Student: The target is the DUF3283 domain-containing protein from Photobacterium swingsii: MTISINTLTNSQLRDAKRKAEIWWRAQQAKLKLEKESLSEQEHHLQYSQASKAFHDRIGQIEHELLSRQKKQLRVKPARPLL

The starting antibody Fv, numbered sequentially along each chain, is: VH: QVQLQESGPGLVKPSETLSLTCTVSGGSGKIKRQLWGWIRQPPGKGLEWIGSILGTTITFYNPSLKSRVTISVDTSKNQFSLKMNSMTAADTAVYYCARLRLDVSPFEPAVISEYAKYWGQGTLVTVSS VL: QSALTQPPSVSGAPGQRVAISCTGSSANIEDDNYVHWYQQLPRTAPKLLIYGNNKRPSGVPDRFSGSQSGTSASLVITGLQPEDEADYFCQSFDYDLFGLVFGTGTKVTVL

Tutor: All structures here, and all verdicts on whether a change helps, harms or preserves binding, are computed rather than measured.

Student: What happens with VH I112S and VL S26G?

Tutor: Predicted affinity falls sharply. VH Ile112, in CDR-H3, rests against target Ile22, Trp23 and Ala26, while VL Ser26 has a backbone hydrogen bond to target Lys19. The candidate has no reliable pose, and either change could be responsible.

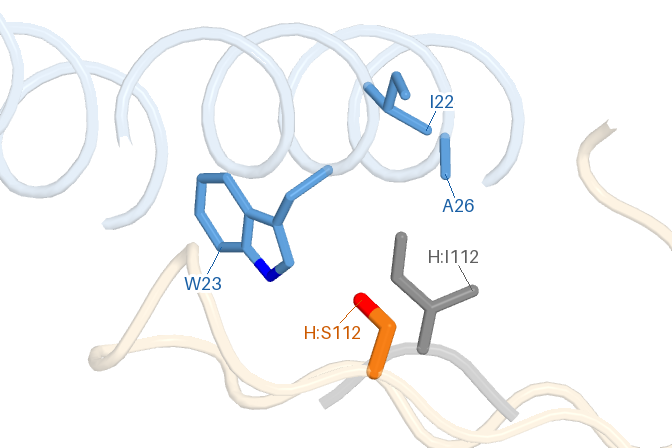
VH I112S is shown by target Ile22, Trp23 and Ala26, with the old side chain gray, the new orange and the target blue. Here and below, any dashes link polar atoms that lie close in one sampled model; the discussion ignores those that don't recur across predictions.

Student: And VH I112T alone?

Tutor: Predicted binding is much weaker, again without a dependable pose. Threonine keeps isoleucine's branching but is smaller and polar, so this patch probably needs more hydrocarbon.

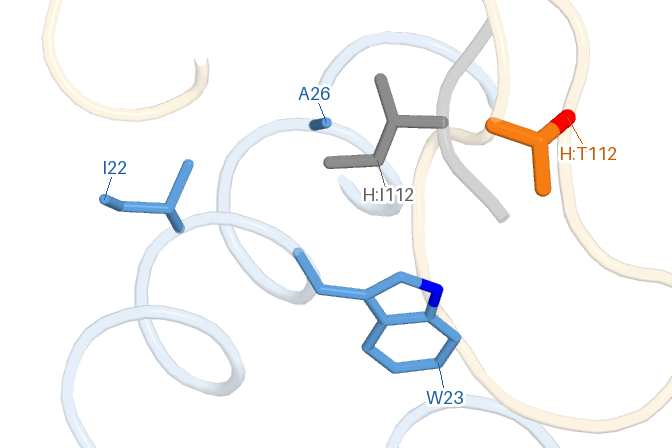
VH I112T is overlaid on the earlier pose by target Ile22, Trp23 and Ala26.

Student: What about VH R33G with D103M?

Tutor: Predicted affinity falls. Glycine cannot make the salt bridge from VH Arg33, in CDR-H1, to target Glu36, whereas VH Asp103 only grazes target Lys30. The lost charge pair is a plausible cause, but the changes come together and the pose is uncertain.

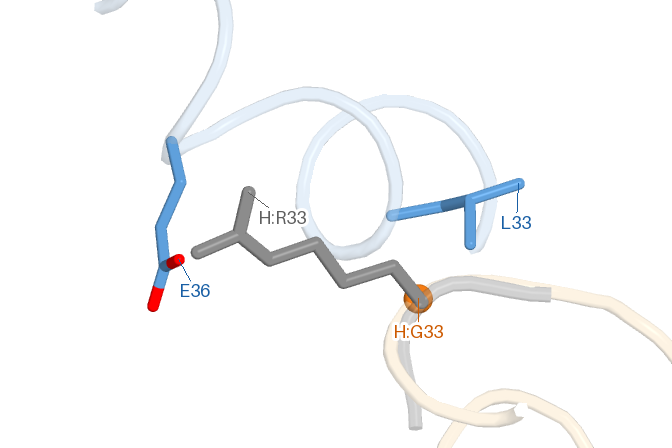
VH R33G is overlaid on the earlier pose by target Leu33 and Glu36.

Student: VH L54I with L102Q?

Tutor: Predicted binding is far weaker. VH Leu54, in CDR-H2, lies against target Ala29 and Leu33, and VH Leu102 brushes target Ala26 and Lys30. Altered branching or added polarity might spoil the fit, but no trustworthy pose emerges.

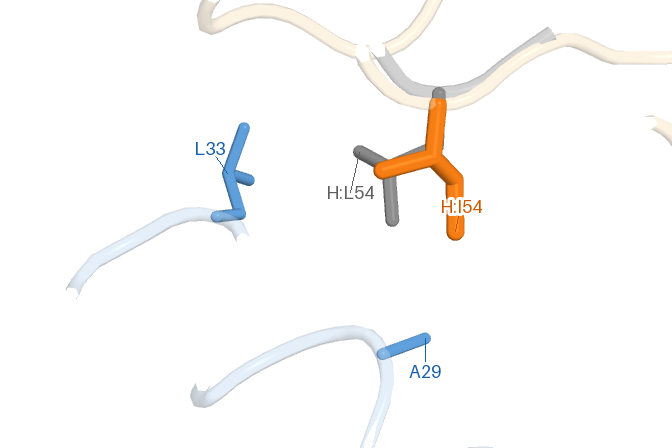
VH L54I is overlaid on the earlier pose by target Ala29 and Leu33.

Student: How do VH V104I and S105D fare?

Tutor: Predicted affinity rises, making this the working design. VH Ile104 meets target Trp23, Ala26, Gln27 and Lys30 as valine did, and VH Asp105 keeps the backbone hydrogen bond to Trp23. The extra carbon may fill space better, but the contacts don't explain the gain. Some even disappear, including VL Ser26's bond to target Lys19.

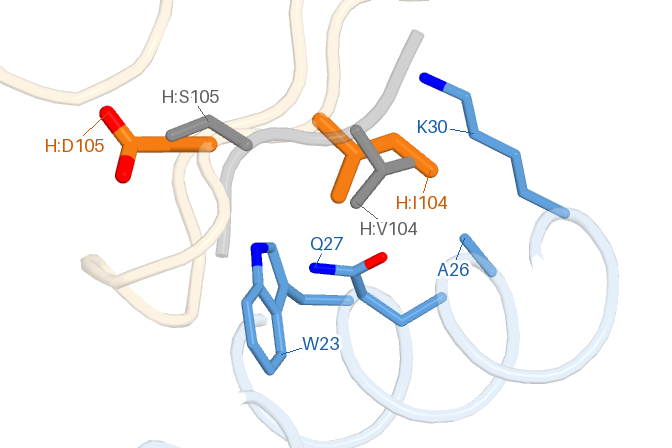
VH V104I and S105D are shown by target Trp23, Ala26, Gln27 and Lys30.

Student: VH K32G with I112L?

Tutor: Predicted binding is stronger, and both changes join the working design. VH position 32 still just skims target Leu33, while VH Leu112 keeps target Trp23 but leaves Ile22. Nearby, VH Pro109 gains target Phe54, VH Ala110 gains target Ala20, and VH Val111 forms a backbone hydrogen bond to Trp23. CDR-H3 seems better seated, though neither change can claim sole credit.

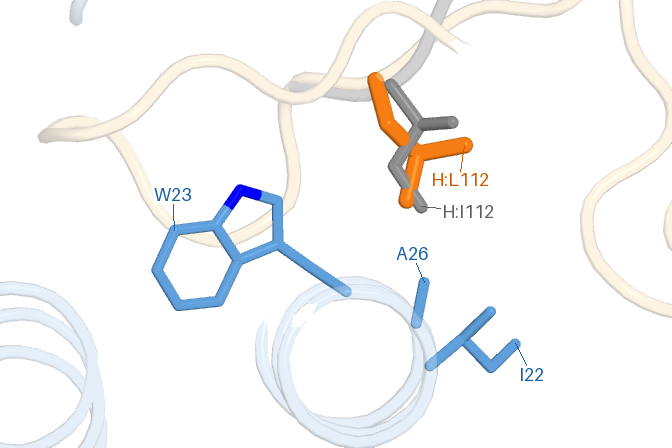
VH I112L is shown by target Ile22, Trp23 and Ala26.

Student: What does VH G55D do?

Tutor: Predicted affinity drops steeply. Glycine hardly reaches target Leu33; aspartate presses against it, and VH Ala110 loses target Ala20. A carboxylate against a hydrophobic side chain probably gives up water without finding a partner.

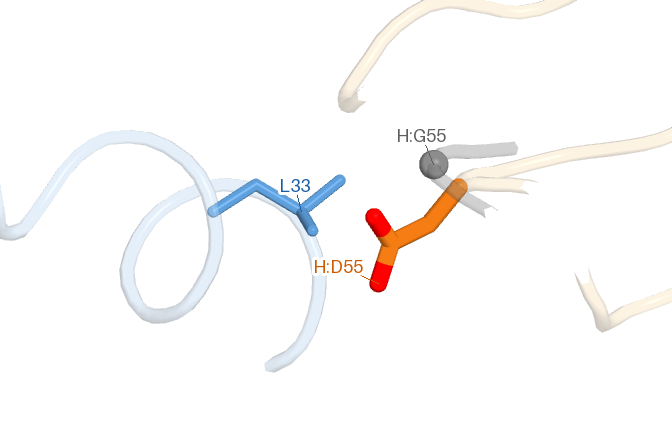
VH G55D is shown by target Leu33.

Student: And VL N33H?

Tutor: Predicted binding is about the same. Neither residue at this CDR-L1 position touches the target consistently, and the working design keeps asparagine.

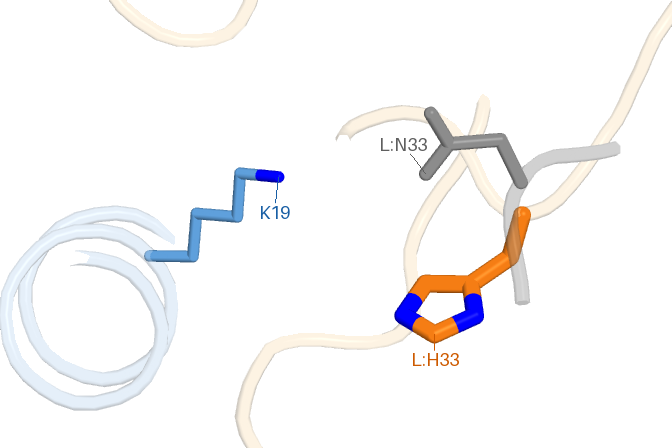
VL N33H is shown with target Lys19.

Student: VH P106N with A110Y?

Tutor: Predicted binding is much weaker. VH Asn106 hydrogen-bonds to target Gln27, which proline only brushed, and VH Tyr110 trades target Lys19 for Arg57. However, VH Pro109 loses target Phe54 and Arg57, and VH Val111 loses its bond to target Trp23. Added bulk or the missing proline may unseat the loop.

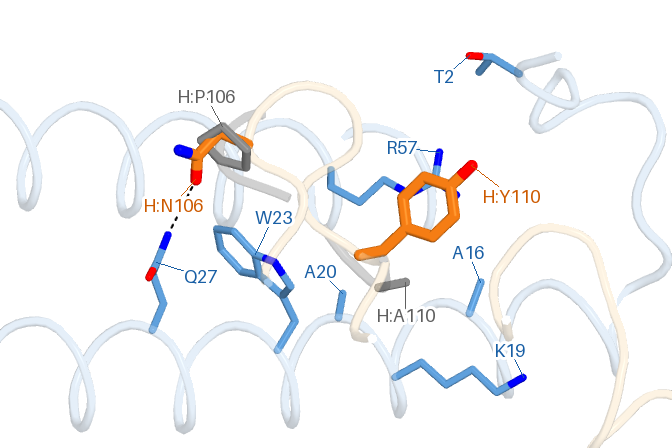
VH P106N and A110Y are shown by target Lys19, Ala20, Trp23, Gln27 and Arg57.

Student: What about VH L102Y with D105Y?

Tutor: They bring a large fall in predicted affinity. VH Tyr102 only grazes target Lys30 and Leu33, and VH Tyr105 keeps the backbone bond to target Trp23. But the pose shifts, taking VH Pro109 off target Trp23, Phe54 and Arg57. One or both rings may be too bulky.

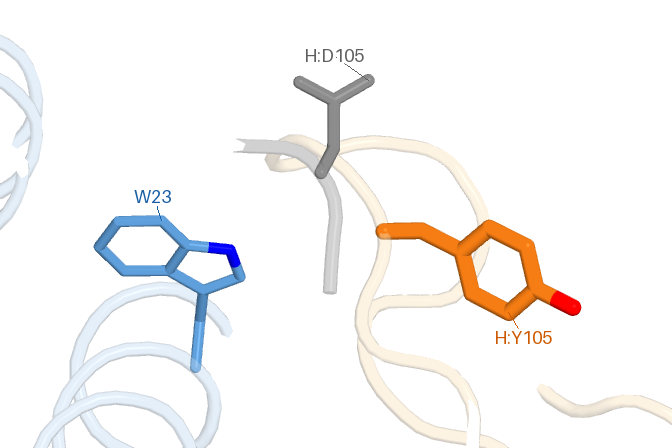
VH D105Y is shown by target Trp23.

Student: VH P106I with P109F?

Tutor: Predicted affinity falls a long way. VH position 106 stays marginal. VH Pro109 nestles among target Ala20, Trp23, Ala53, Phe54 and Arg57, whereas phenylalanine retains only Trp23 and Arg57. VH Ala110 and Val111 lose their holds too. The prolines probably help shape the loop, and the site at 109 may favor a compact ring.

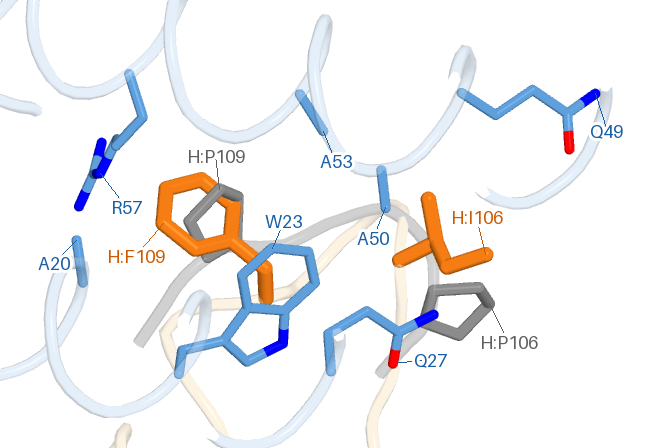
VH P106I and P109F are shown by target Ala20, Trp23, Gln27, Ala53 and Arg57.

Student: VH F107T with VL F98W?

Tutor: Predicted binding is far weaker. VH position 107 touches the target only lightly either way, and VL Trp98, in CDR-L3, meets target Ile22 and Ala26 as phenylalanine did. VL Asp31 gains target Met1 and VH Ala110 loses target Ala20, which hardly explains so large a drop.

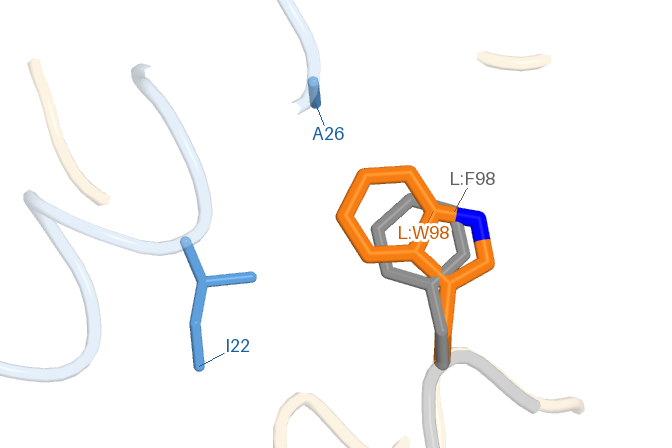
VL F98W is shown by target Ile22 and Ala26.

Student: How does VH A110W do?

Tutor: Predicted affinity falls sharply. Tryptophan keeps alanine's contacts with target Lys19 and Ala20 and adds Arg57 and Ile61, yet VH Val111 loses its backbone bond to target Trp23. The tyrosine candidate lost that bond too, suggesting that bulk here displaces the loop.

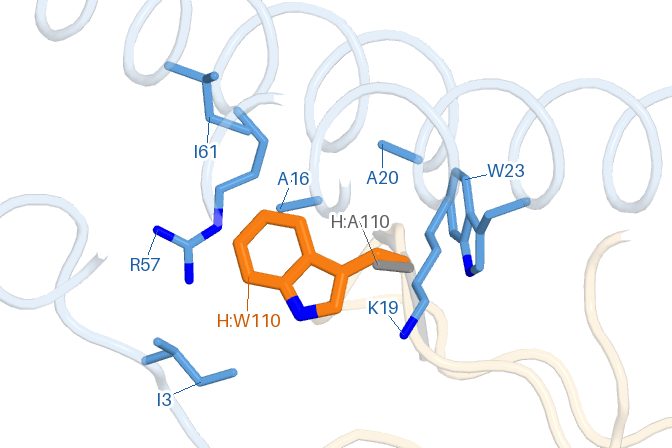
VH A110W is shown by target Lys19, Ala20, Trp23, Arg57 and Ile61.

Student: VH F107K with E108D?

Tutor: Predicted binding is much weaker, with no reliable pose. VH Phe107 skims target Gln49 and Ala53, while VH Glu108 hydrogen-bonds to target Thr2 and, through its backbone, Trp23. Aspartate may be too short, or lysine unwelcome near target Arg57.

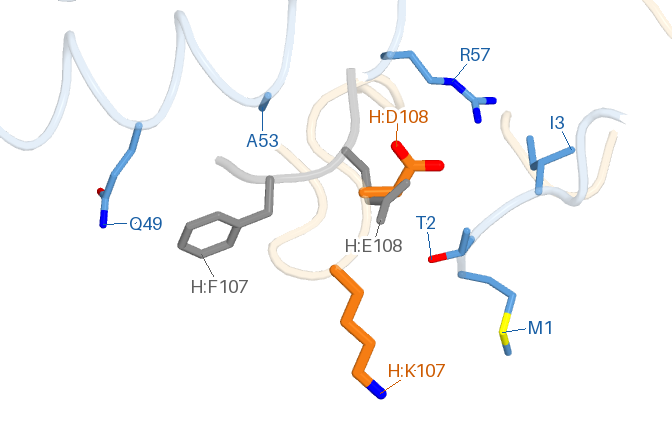
VH F107K and E108D are shown by target Met1, Thr2, Gln49, Ala53 and Arg57.

Student: And VH L54Y?

Tutor: There is a steep drop in predicted affinity. Tyrosine only brushes target Leu33, where leucine sat snugly. VH Leu102 gains a backbone bond to target Lys30, but VH Arg101 approaches that same positive residue. Poorer packing and repulsion may both contribute.

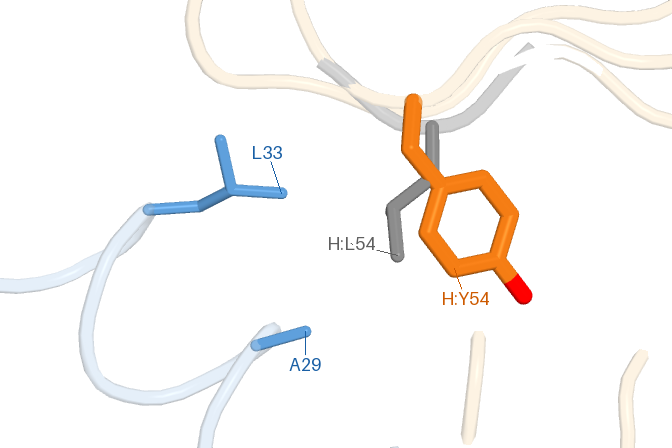
VH L54Y is shown by target Ala29 and Leu33.

Student: VH F107I with V111I?

Tutor: Predicted binding is far weaker. VH Phe107 has only light contacts and VH Val111 bonds to target Trp23 through its backbone, so their side chains may support the loop's shape. Without a credible pose, that remains a guess.

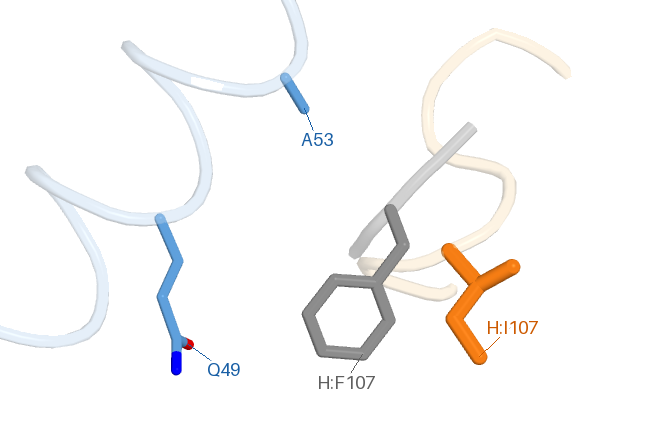
VH F107I is overlaid on the earlier pose by target Gln49 and Ala53.

Student: What happens with VH A110G?

Tutor: Predicted affinity rises, and glycine enters the working design. Alanine rests on target Lys19 and Ala20; glycine merely skims them and Trp23. Given the results with tyrosine and tryptophan, less bulk or more backbone freedom probably lets the loop settle.

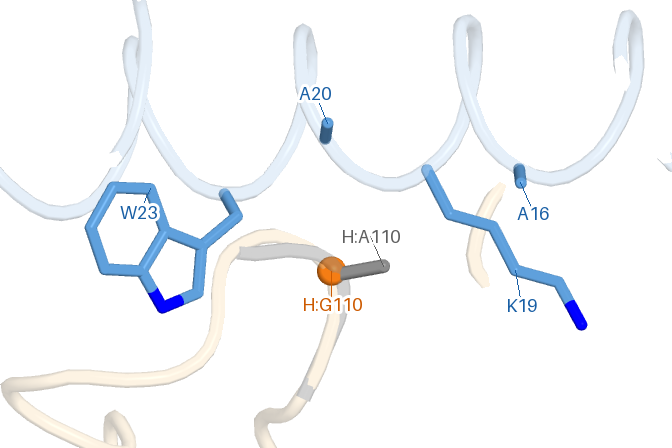
VH A110G is shown by target Ala16, Lys19, Ala20 and Trp23.

Student: VH I104V with L112F?

Tutor: Predicted binding is much weaker. VH Val104 keeps isoleucine's partners, and VH Phe112 adds target Ile22 to Trp23. VL Phe93 also gains Ile22, but VH Pro109 loses target Phe54 and VL Phe98 loses target Ala26. The ring may crowd its neighbors, though the smaller valine could also contribute.

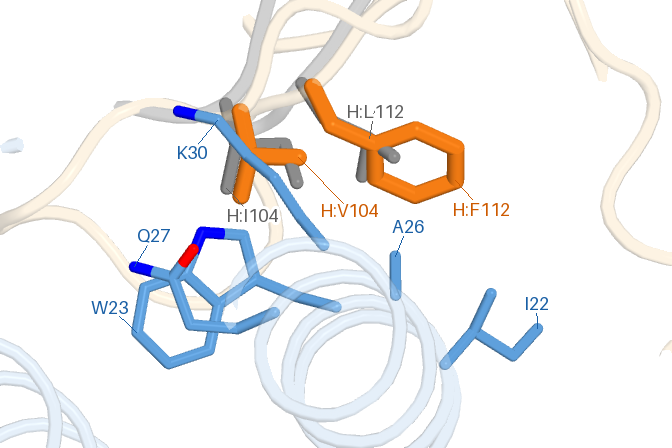
VH I104V and L112F are shown by target Ile22, Trp23, Ala26, Gln27 and Lys30.

Student: Which design is best overall?

Tutor: The one carrying VH K32G, V104I, S105D, A110G and I112L. Its modelled interface is confident, and predicted binding is far stronger than at the start. Its sequence is: VH: QVQLQESGPGLVKPSETLSLTCTVSGGSGKIGRQLWGWIRQPPGKGLEWIGSILGTTITFYNPSLKSRVTISVDTSKNQFSLKMNSMTAADTAVYYCARLRLDIDPFEPGVLSEYAKYWGQGTLVTVSS VL: QSALTQPPSVSGAPGQRVAISCTGSSANIEDDNYVHWYQQLPRTAPKLLIYGNNKRPSGVPDRFSGSQSGTSASLVITGLQPEDEADYFCQSFDYDLFGLVFGTGTKVTVL

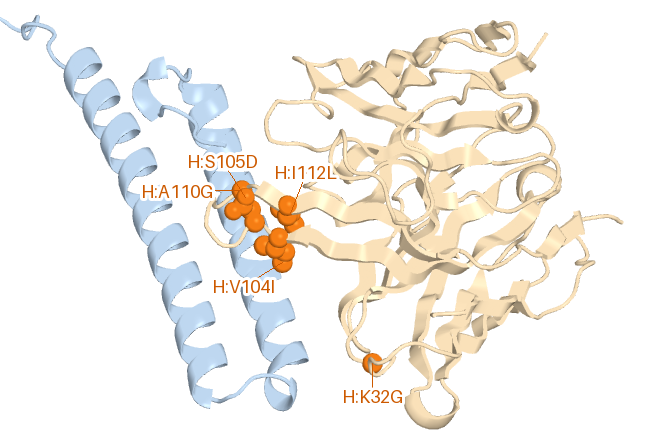
The final complex has the target pale blue, the binder pale orange and side chains differing from the start as orange spheres.

Student: So what does this target want from a binder?

Tutor: The predictions favor a closely fitted CDR-H3 around target Trp23. That means aliphatic side chains at VH 104 and 112, best seen as isoleucine and leucine, proline at 109 reaching target Ala53, Phe54 and Arg57, and glycine at 110. VH Asp105, Glu108 and Val111 supply backbone hydrogen bonds to Trp23.

Around that core, the favored design pairs VH Arg33 with target Glu36 and VL Asp96 with target Arg18. VH Leu54 covers target Leu33, while the aromatic VL Tyr95 and Phe98 lie on target Ile22.

The predictions disfavor small polar residues at VH 112, aspartate at VH 55, and large rings at VH 54 and 110. Every candidate replacing VH Pro106 or Phe107 also fares badly, though always alongside another change. Above all, extra contacts are a poor trade when they disturb the loop's modelled hold around target Trp23.